# Side-chain edits in a minibinder against ribonuclease PH

This site on ribonuclease PH asks a binder to cover a largely nonpolar helical surface while accommodating the charges at its rim. Glycine, alanine and serine give the centre little relief, larger aliphatic residues lie alongside, and a lysine-rich loop runs along one edge.

Target sequence: MIQADGGTRTASITGACVALADALNKLVAAGKLKANPLKGMVAAVSVGIVNGEALCDLEYVEDSAAETDMNVVMTEDGRIIEVQGTAEGEPFTHEELLALLALAREGIESIVTTQKAALEN

Starting design, an 80-residue helical minibinder: QSALAFFALFFGADDEELVEDFFAFVEDVAERFEEADSPEDFLAYFEEFLDEYAEEVEDNPELRRLAEALRLVMRTIFRN

Folding the sequences together gives this model.
């Protein structure tokens, strides 16, 4: 079993970040804070290798066939907070790990764009 | 494009009560920032508040998972 609820964990992290940013924005709007103290967004994605191809799962639909599944948590500027993954089939190579991290970075950028849009009201 | 709508759609939650409960909790956490004299003080209050919340929602695995996700986000963003 791919890390049980791996997509649920990544969604929880991404969503919790939006919820926090929204709450702090409301305090700023109410005059209770001078500025939102958050320095940037945090988001998470699942990436994996399916039939030898690295894929980023921005939705849950591709996880069931993955040979490798890796959850990556990053700041919006690309610093890594967490990397969790296990090869379910053939062990992956160093080059495959780097490809997964690069793909995760691209996925994080996409999610952060969506997070920021949701906060702009 | 409210944050609430994003959360419900992205998280896939059909349970409106769960979403409202979590947002209310997050608002309580955010208000503690107003009370803190420093980021370190806020993080200490926050850790305590989350531990209490985790006990209150121990029978709700989705809310516990969200609370732990919030802990990770708080530790990362406010410390850096």

All structures and outcomes here are computed predictions, and none has been tested experimentally.

In the starting design, phenylalanines on binder helix 1 cover the target around Ala11, Thr14 and Gly15. Helix 2 crosses target Ala19 and Ala23, and helix 4 runs from target Thr8 toward the strand residues Val42 and Ile81. Each trial edits the incumbent, the best design so far, and is compared with it.

Trial 1. The edits are Q1N/F6E/R65I/A69K. Binder Gln1 has no steady contact, Phe6 lies among target Thr14, Val18, Thr114, Gln115 and Ala118, Arg65 meets target Thr8, and Ala69 sits against target Ser12 and Ile13. The variant ranks far worse and cannot be placed reliably. Plausibly, the new charges at 6 and 69 are costly to bury, and lysine needs more room than alanine.

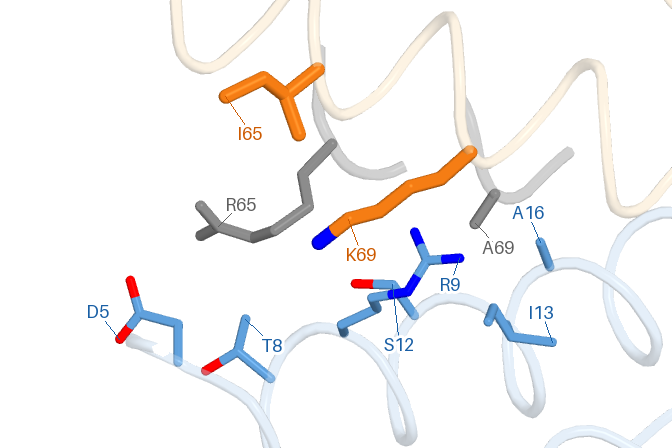
A69K and R65I, laid onto the earlier pose near target Thr8, Ser12 and Ile13, with old side chains gray, new ones orange and target residues blue. These views use one predicted model apiece and draw its polar contacts as dashes; some don't hold up in repeat predictions, and the text doesn't count them.

Trial 2. E31S/T76D/N80R replaces binder Thr76, which rests against target Val42 and Ile81, and two residues that only graze the rim. Predicted binding is sharply reduced, and no dependable pose emerges. Aspartate is a likely culprit, since those aliphatic neighbours cannot compensate a carboxylate for lost water.

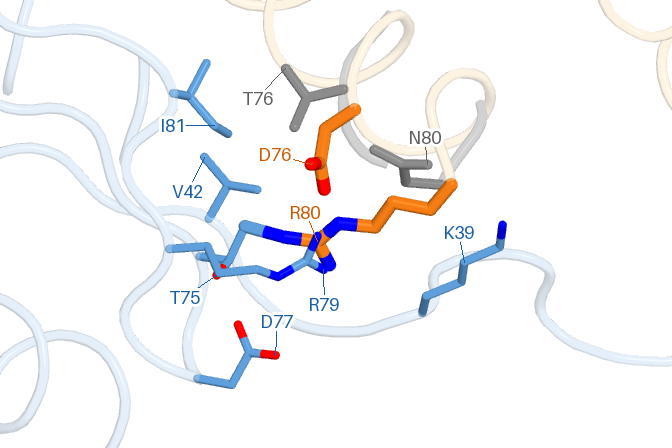
T76D and N80R with target Lys39, Val42, Arg79 and Ile81.

Trial 3. Q1E/F6I/A30P/L66V alters the binder's free terminus and well-packed Phe6, along with Ala30, against target Ala23 and Leu24, and Leu66, against target Ser12. The set is predicted to be very damaging. The binding mode is uncertain, but proline could break helix 2, and the two β-branched replacements are also less suited to helices.

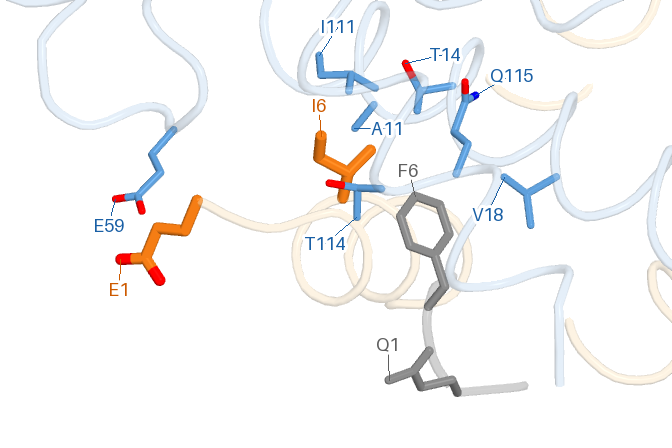
F6I and Q1E, overlaid on the earlier pose, with target Thr14, Val18 and Thr114.

Trial 4. In A3L/A30E/E34N/V73L, the original binder residues touch target Asp22, the Ala23–Leu24 pair, Lys32 and Cys17, respectively. This design ranks much worse, with no trustworthy placement. Larger residues may not fit where the alanines approach the target closely, though no edit is isolated.

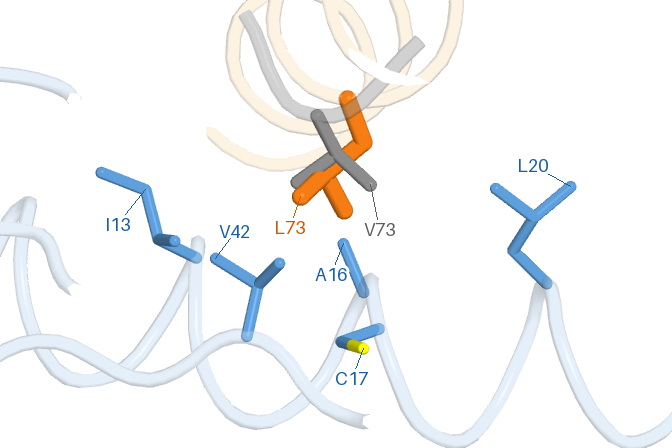
V73L with target Ile13, Ala16, Cys17 and Leu20.

Trial 5. Q1W/F7S/A69T changes the binder's terminus, the ring covering target Gly15, and the alanine beside target Ser12 and Ile13. These edits are predicted to be very harmful, and the complex is poorly defined. Serine probably leaves the glycine uncovered, while threonine may crowd position 69, as suspected for lysine.

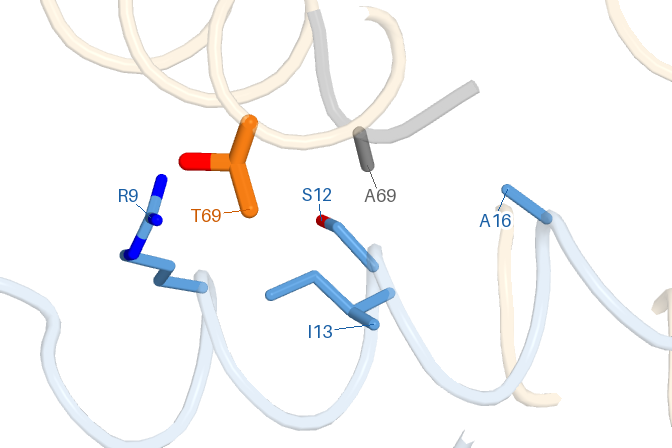
A69T, superimposed on the earlier pose, with target Ser12, Ile13 and Ala16.

Trial 6. F7M/L72F/F78L edits binder Phe7 over target Gly15, Leu72 on target Ile13, and Phe78 against target Leu24 and Pro37. The variant ranks worse. Binder Met7 retains the glycine contact and Phe72 additionally reaches target Val73 and Ile81, but Leu78 has no steady partner. Losing the rings at 7 and 78 may outweigh the added strand packing.

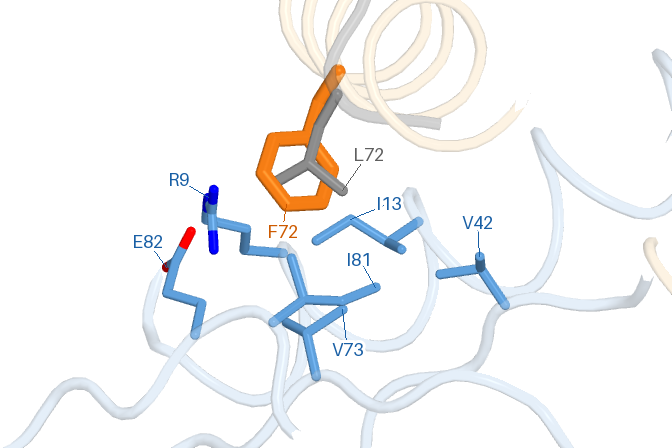
L72F with target Ile13, Val73 and Ile81.

Trial 7. Q1H/E31Q/F33V/L72W combines two peripheral edits with changes to binder Phe33, which lies on target Leu33 and Pro37, and Leu72, on target Ile13. Predicted binding is greatly reduced. Without a reliable pose the cause is conjectural: valine may fall short of the target loop, or tryptophan may be too bulky.

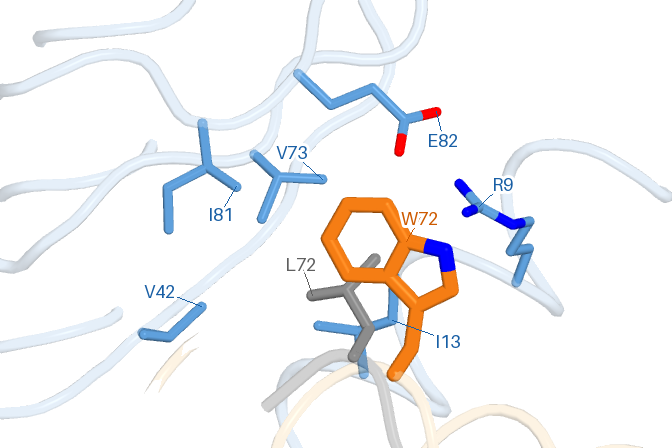
L72W with target Ile13, Val42, Val73 and Ile81.

Trial 8. A3I/F22V/L66V replaces binder residues touching target Asp22, Ala16 and Ser12, respectively. It ranks far worse than the starting design, still the incumbent, and its position on the target is unresolved. Each edit puts a β-branched residue in a helix, which could weaken the fold, and both valines have less reach than their predecessors.

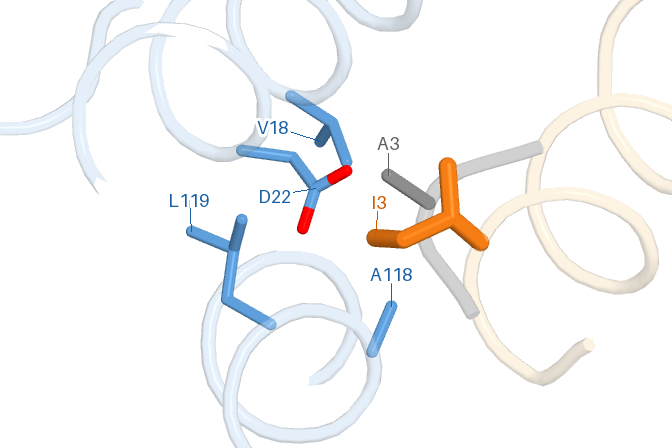
A3I with target Val18, Asp22, Ala118 and Leu119.

Trial 9. The edits are L72F/I77L/F78L. Binder Leu72 touches target Ile13, Ile77 touches target Leu38 and Val42, and Phe78 touches target Leu24 and Pro37. The combination is predicted to be advantageous and becomes the incumbent. Binder Phe72 again adds target Val73 and Ile81. Leu77 lies along target Gly40, Met41 and Val42 and forms a backbone-to-backbone hydrogen bond with Lys39, while binder Leu78 meets target Pro37 and Leu38. Trial 6 shares L72F/F78L, so the difference lies in adding Leu77, keeping Phe7, or both. Moving the side-chain branch outward at 77 may let the two backbones approach.

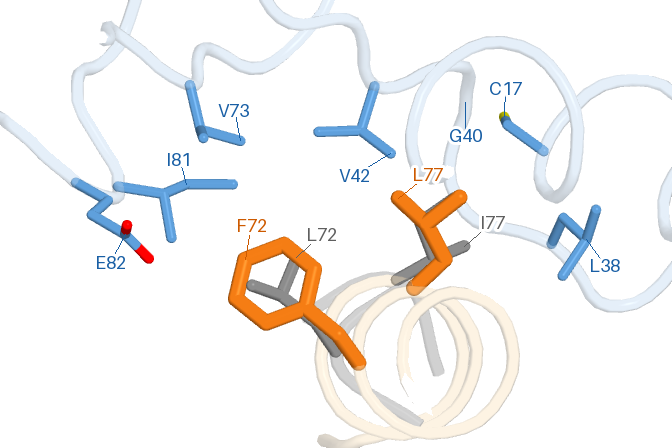
I77L and L72F with target Leu38, Gly40, Val42, Val73 and Ile81.

Trial 10. F6Y/F7Y/M74I adds hydroxyls to the binder rings by target Val18 and Gly15, and replaces the methionine on target Leu20. Predicted binding is reduced. Binder Tyr6 keeps only target Thr114 and Ala118, Tyr7 still covers the glycine, and Ile74 scarcely reaches the leucine. Isoleucine's shorter reach and the cost of burying a hydroxyl are both possible causes.

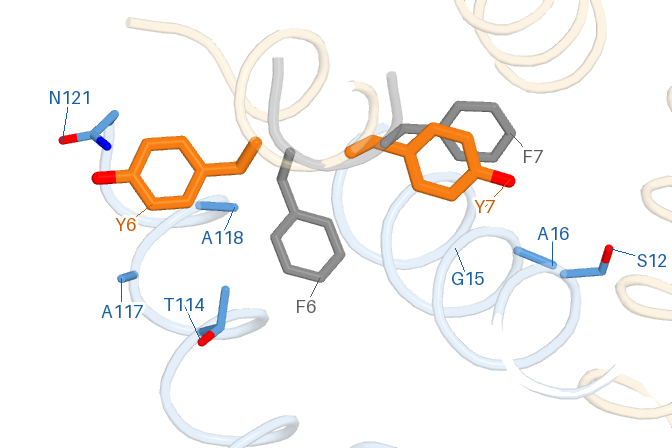
F6Y and F7Y with target Gly15, Thr114 and Ala118.

Trial 11. F10M/F23M/E27Y alters binder Phe10, on target Ala11, Thr14 and Ile111; Phe23, on target Ala19; and Glu27, salt-bridged to target Lys26. The edits are predicted to be tolerated, ranking about level with the incumbent, and are not kept. Both methionines preserve much of the packing, with Met10 exchanging target Ile111 for Tyr60. Binder Tyr27 hydrogen-bonds to target Asp22 and touches Ala23, perhaps offsetting the lost salt bridge.

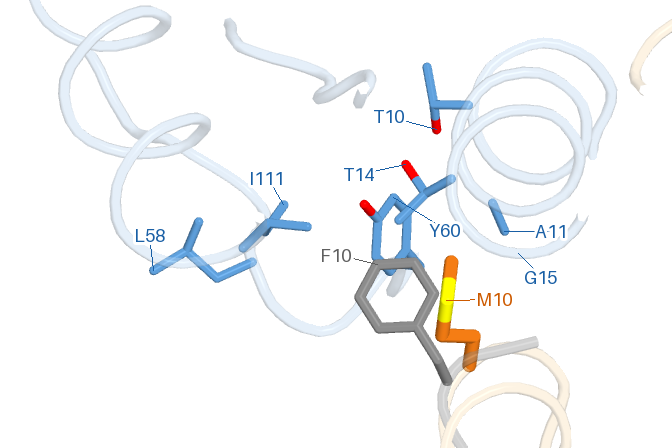
F10M with target Ala11, Thr14, Tyr60 and Ile111.

Trial 12. The edits are E31N/F72L/T76N/R79K. Binder Glu31 grazes target Leu27, Phe72 and Thr76 share target Ile81, and Arg79 has a backbone hydrogen bond to target Lys39. The variant ranks worse. Leu72 and Asn76 keep the same partners, but the pose shifts and helix 1 loses contacts, including target Gly15. Binder Lys79 lacks the hydrogen bond and approaches the target's own Arg79, so repulsion may contribute.

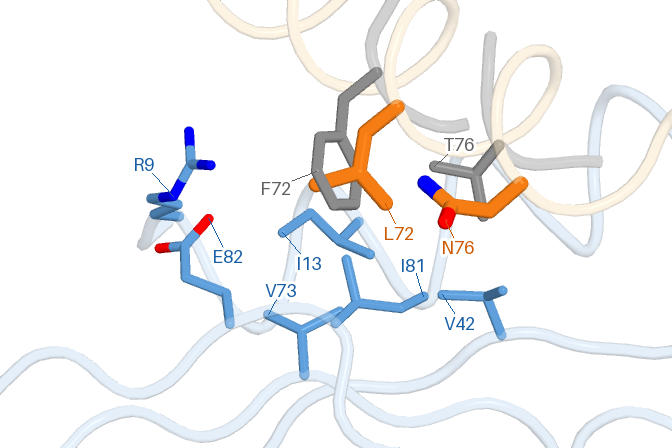
F72L and T76N with target Ile13, Val73 and Ile81.

Trial 13. In S2R/F11V/E34S/P39Q, binder Ser2 initially touches target Ala118 and hydrogen-bonds to Asn121. Binder Phe11 covers target Ala11 and Ser12, Glu34 meets target Lys32, and Pro39 has no steady contact. Predicted binding is improved, and all four edits carry forward. Arg2 hydrogen-bonds to the target backbone at Ala117, Glu120 and Asn121, Ser34 meets target Leu33, Val11 makes only glancing contact, and Gln39 stays clear. Arginine suits the exposed carbonyls at a helix end, which may more than repay the lost ring.

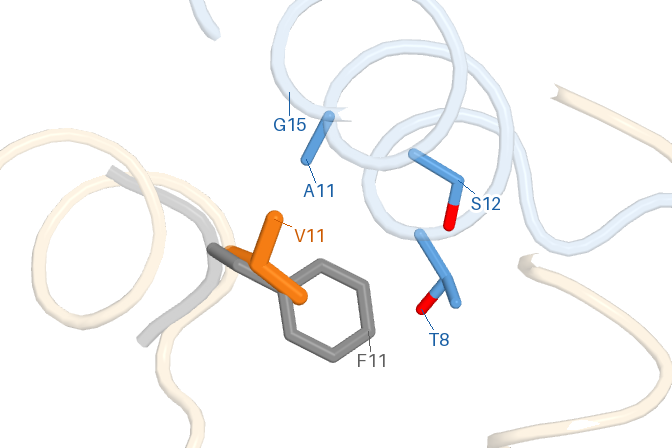
F11V with target Ala11, Ser12 and Gly15.

Trial 14. F6Q/L70M/R79P replaces the binder ring spanning target Thr14, Val18 and the C-terminal helix, the leucine on target Leu20, and the arginine hydrogen-bonded to target Lys39. The set is predicted to be helpful and gives the new incumbent. Gln6 keeps only target Thr114 and Ala118, while binder Phe10 gains target Gly15 and Val18 and releases Ala11. Met70 spans target Ala16 and Leu20, and Pro79 rests on target Pro37. A slimmer residue at 6 may let Phe10 settle, although the edits cannot be credited separately.

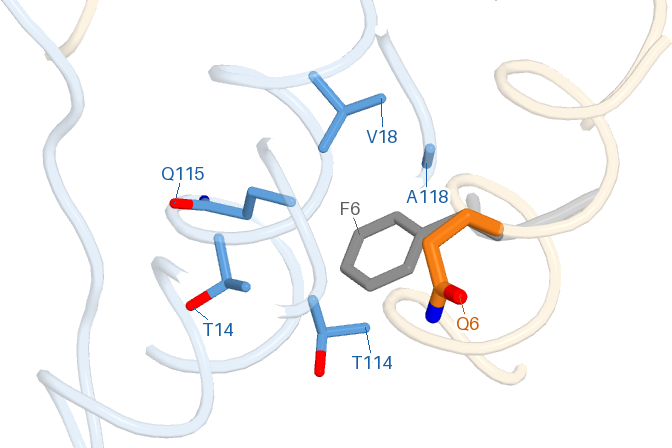
F6Q with target Thr14, Val18, Thr114 and Ala118.

Trial 15. Q1S/E35I/P79Y changes the binder's loosely engaged Gln1; Glu35, which touches target Leu33 and hydrogen-bonds to the Lys34 backbone; and Pro79, on target Pro37. The result ranks worse. Neither Ser1 nor Ile35 holds a steady contact, and Tyr79 only brushes target Lys39. A looser hold on this target loop is the likely cost.

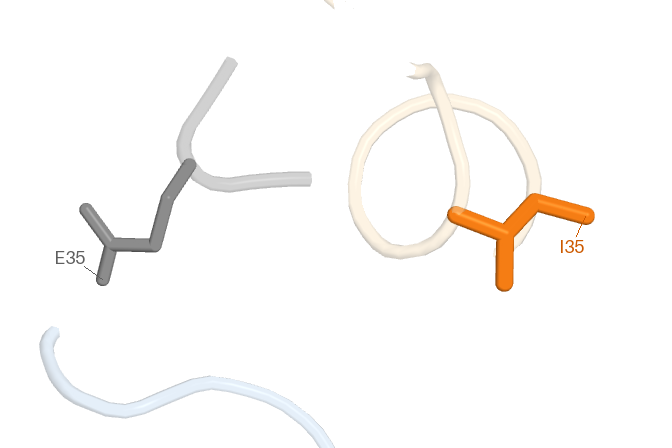
E35I, with the old binder laid onto the new pose and no target residue near enough to draw.

Trial 16. Q6M/L66M/L77F edits binder Gln6, on target Thr114 and Ala118; Leu66, just reaching target Ser12; and Leu77, along target Leu38 to Val42. The combination is predicted to be highly damaging. Phe77 retains the backbone hydrogen bond and adds target Thr75 and Ile81, while Met66 remains marginal. Met6 moves onto target Val18, which binder Phe10 loses, and binder Arg2 and Ala3 lose interactions with target Ala118. Competition for Val18 may unsettle helix 1, or the ring at 77 may be too large despite its wider contacts.

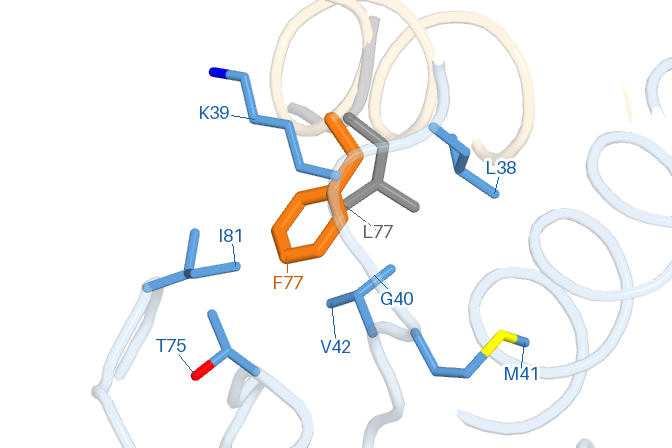
L77F with target Leu38, Lys39, Val42, Thr75 and Ile81.

Trial 17. Q1S/F7M/R71L/L78F replaces binder Phe7, over target Gly15 and Ala19, and Leu78, on target Leu38, plus two residues with little or no contact. It ranks far worse. Met7 keeps both partners and Phe78 adds target Leu20 and Pro37, but binder Phe33 loses target Leu24 and Leu33. The new ring may displace Phe33 in this design, although the two coexist in the starting one. F7M also appears in trial 6 and may share the blame.

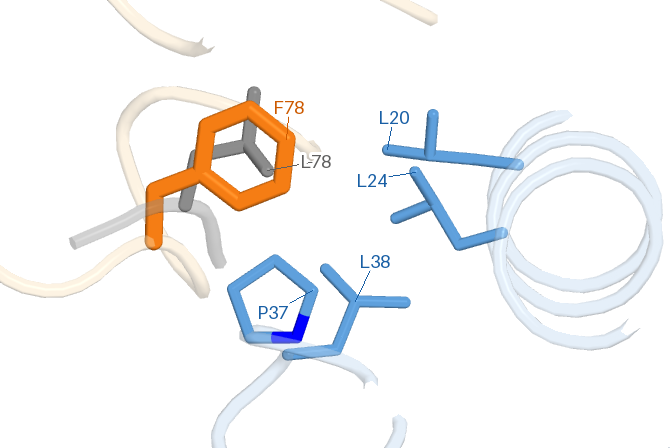
L78F with target Leu20, Leu24, Pro37 and Leu38.

Trial 18. The edits are F10Q/E20R/E27Q/R65I. Binder Phe10 bridges the target helices bearing Val18 and Ile111, Glu20 has no steady partner, Glu27 pairs with target Lys26, and Arg65 touches target Thr8. Predicted binding is strongly reduced. Gln10 retains only target Thr14 and Gly15, Gln27 trades the salt bridge for contact with target Ala23, and Ile65 stays on the threonine. Since trial 11 tolerates losing that bridge, lost nonpolar packing at 10 seems the likelier cause.

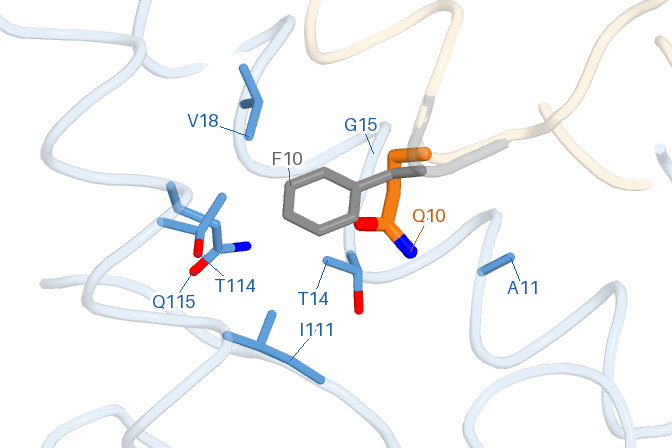
F10Q with target Thr14, Gly15, Val18 and Ile111.

Trial 19. Q6F/D15M/E52R/M70L reverts binder Gln6, on target Thr114 and Ala118, and Met70, on target Ala16 and Leu20, and replaces two acidic residues outside the interface. The set is predicted to be very harmful. Phe6 touches the same residues as glutamine, and Leu70 loses target Ala16. Binder Phe10 returns to target Ala11, giving up Gly15, Val18 and Ile111. This supports competition between positions 6 and 10, though the remote edits could also affect the fold.

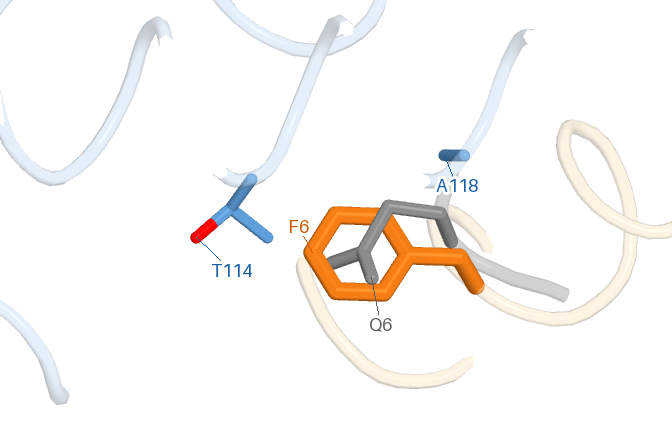
Q6F with target Thr114 and Ala118.

The best design is that of trial 14, carrying S2R/F6Q/F11V/E34S/P39Q/L70M/L72F/I77L/F78L/R79P. It ranks far better than the starting design, and its interface is predicted with confidence.

Final sequence: QRALAQFALFVGADDEELVEDFFAFVEDVAERFSEADSQEDFLAYFEEFLDEYAEEVEDNPELRRLAEAMRFVMRTLLPN

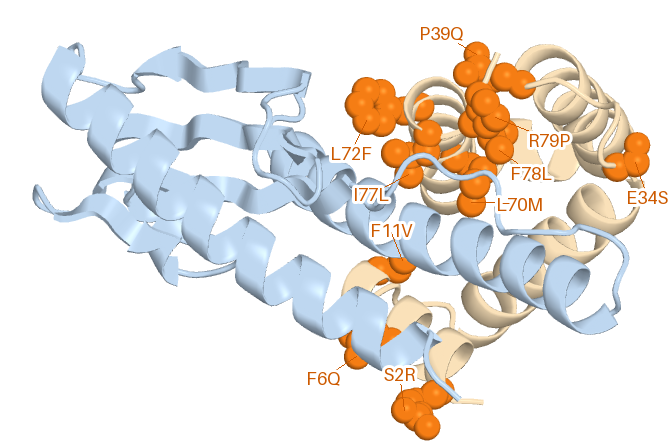
The whole final complex, with the target pale blue, the binder pale orange and side chains that differ from the start as orange spheres.

The predictions favor nonpolar coverage of the target's central helix. On binder helix 1, that means Phe7 over target Gly15 and Ala19, and a large hydrophobe at 10 reaching target Val18 and Ile111, with glutamine beside it at 6. On helix 4, Met70, Val73 and Met74 cover the target around Ala16 and Leu20, Phe72 reaches the strands, and Leu77 and Leu78 follow the target loop near Leu38. Binder Phe33 covers target Leu24, Leu33 and Pro37.

At the rim, the favored design uses polar partners: binder Arg2 for the target's C-terminal backbone, Glu27 and Glu31 for target Lys26 and Lys32, and Glu35 for the backbone of target Lys34. Because the edits come in groups, warnings about single positions are inferences. The predictions favor keeping alanine at binder positions 3, 30 and 69, and avoiding polar residues at 7 and 10, charge at 76, added aromatic bulk at 77 and 78, and proline or several new β-branched residues within the helices.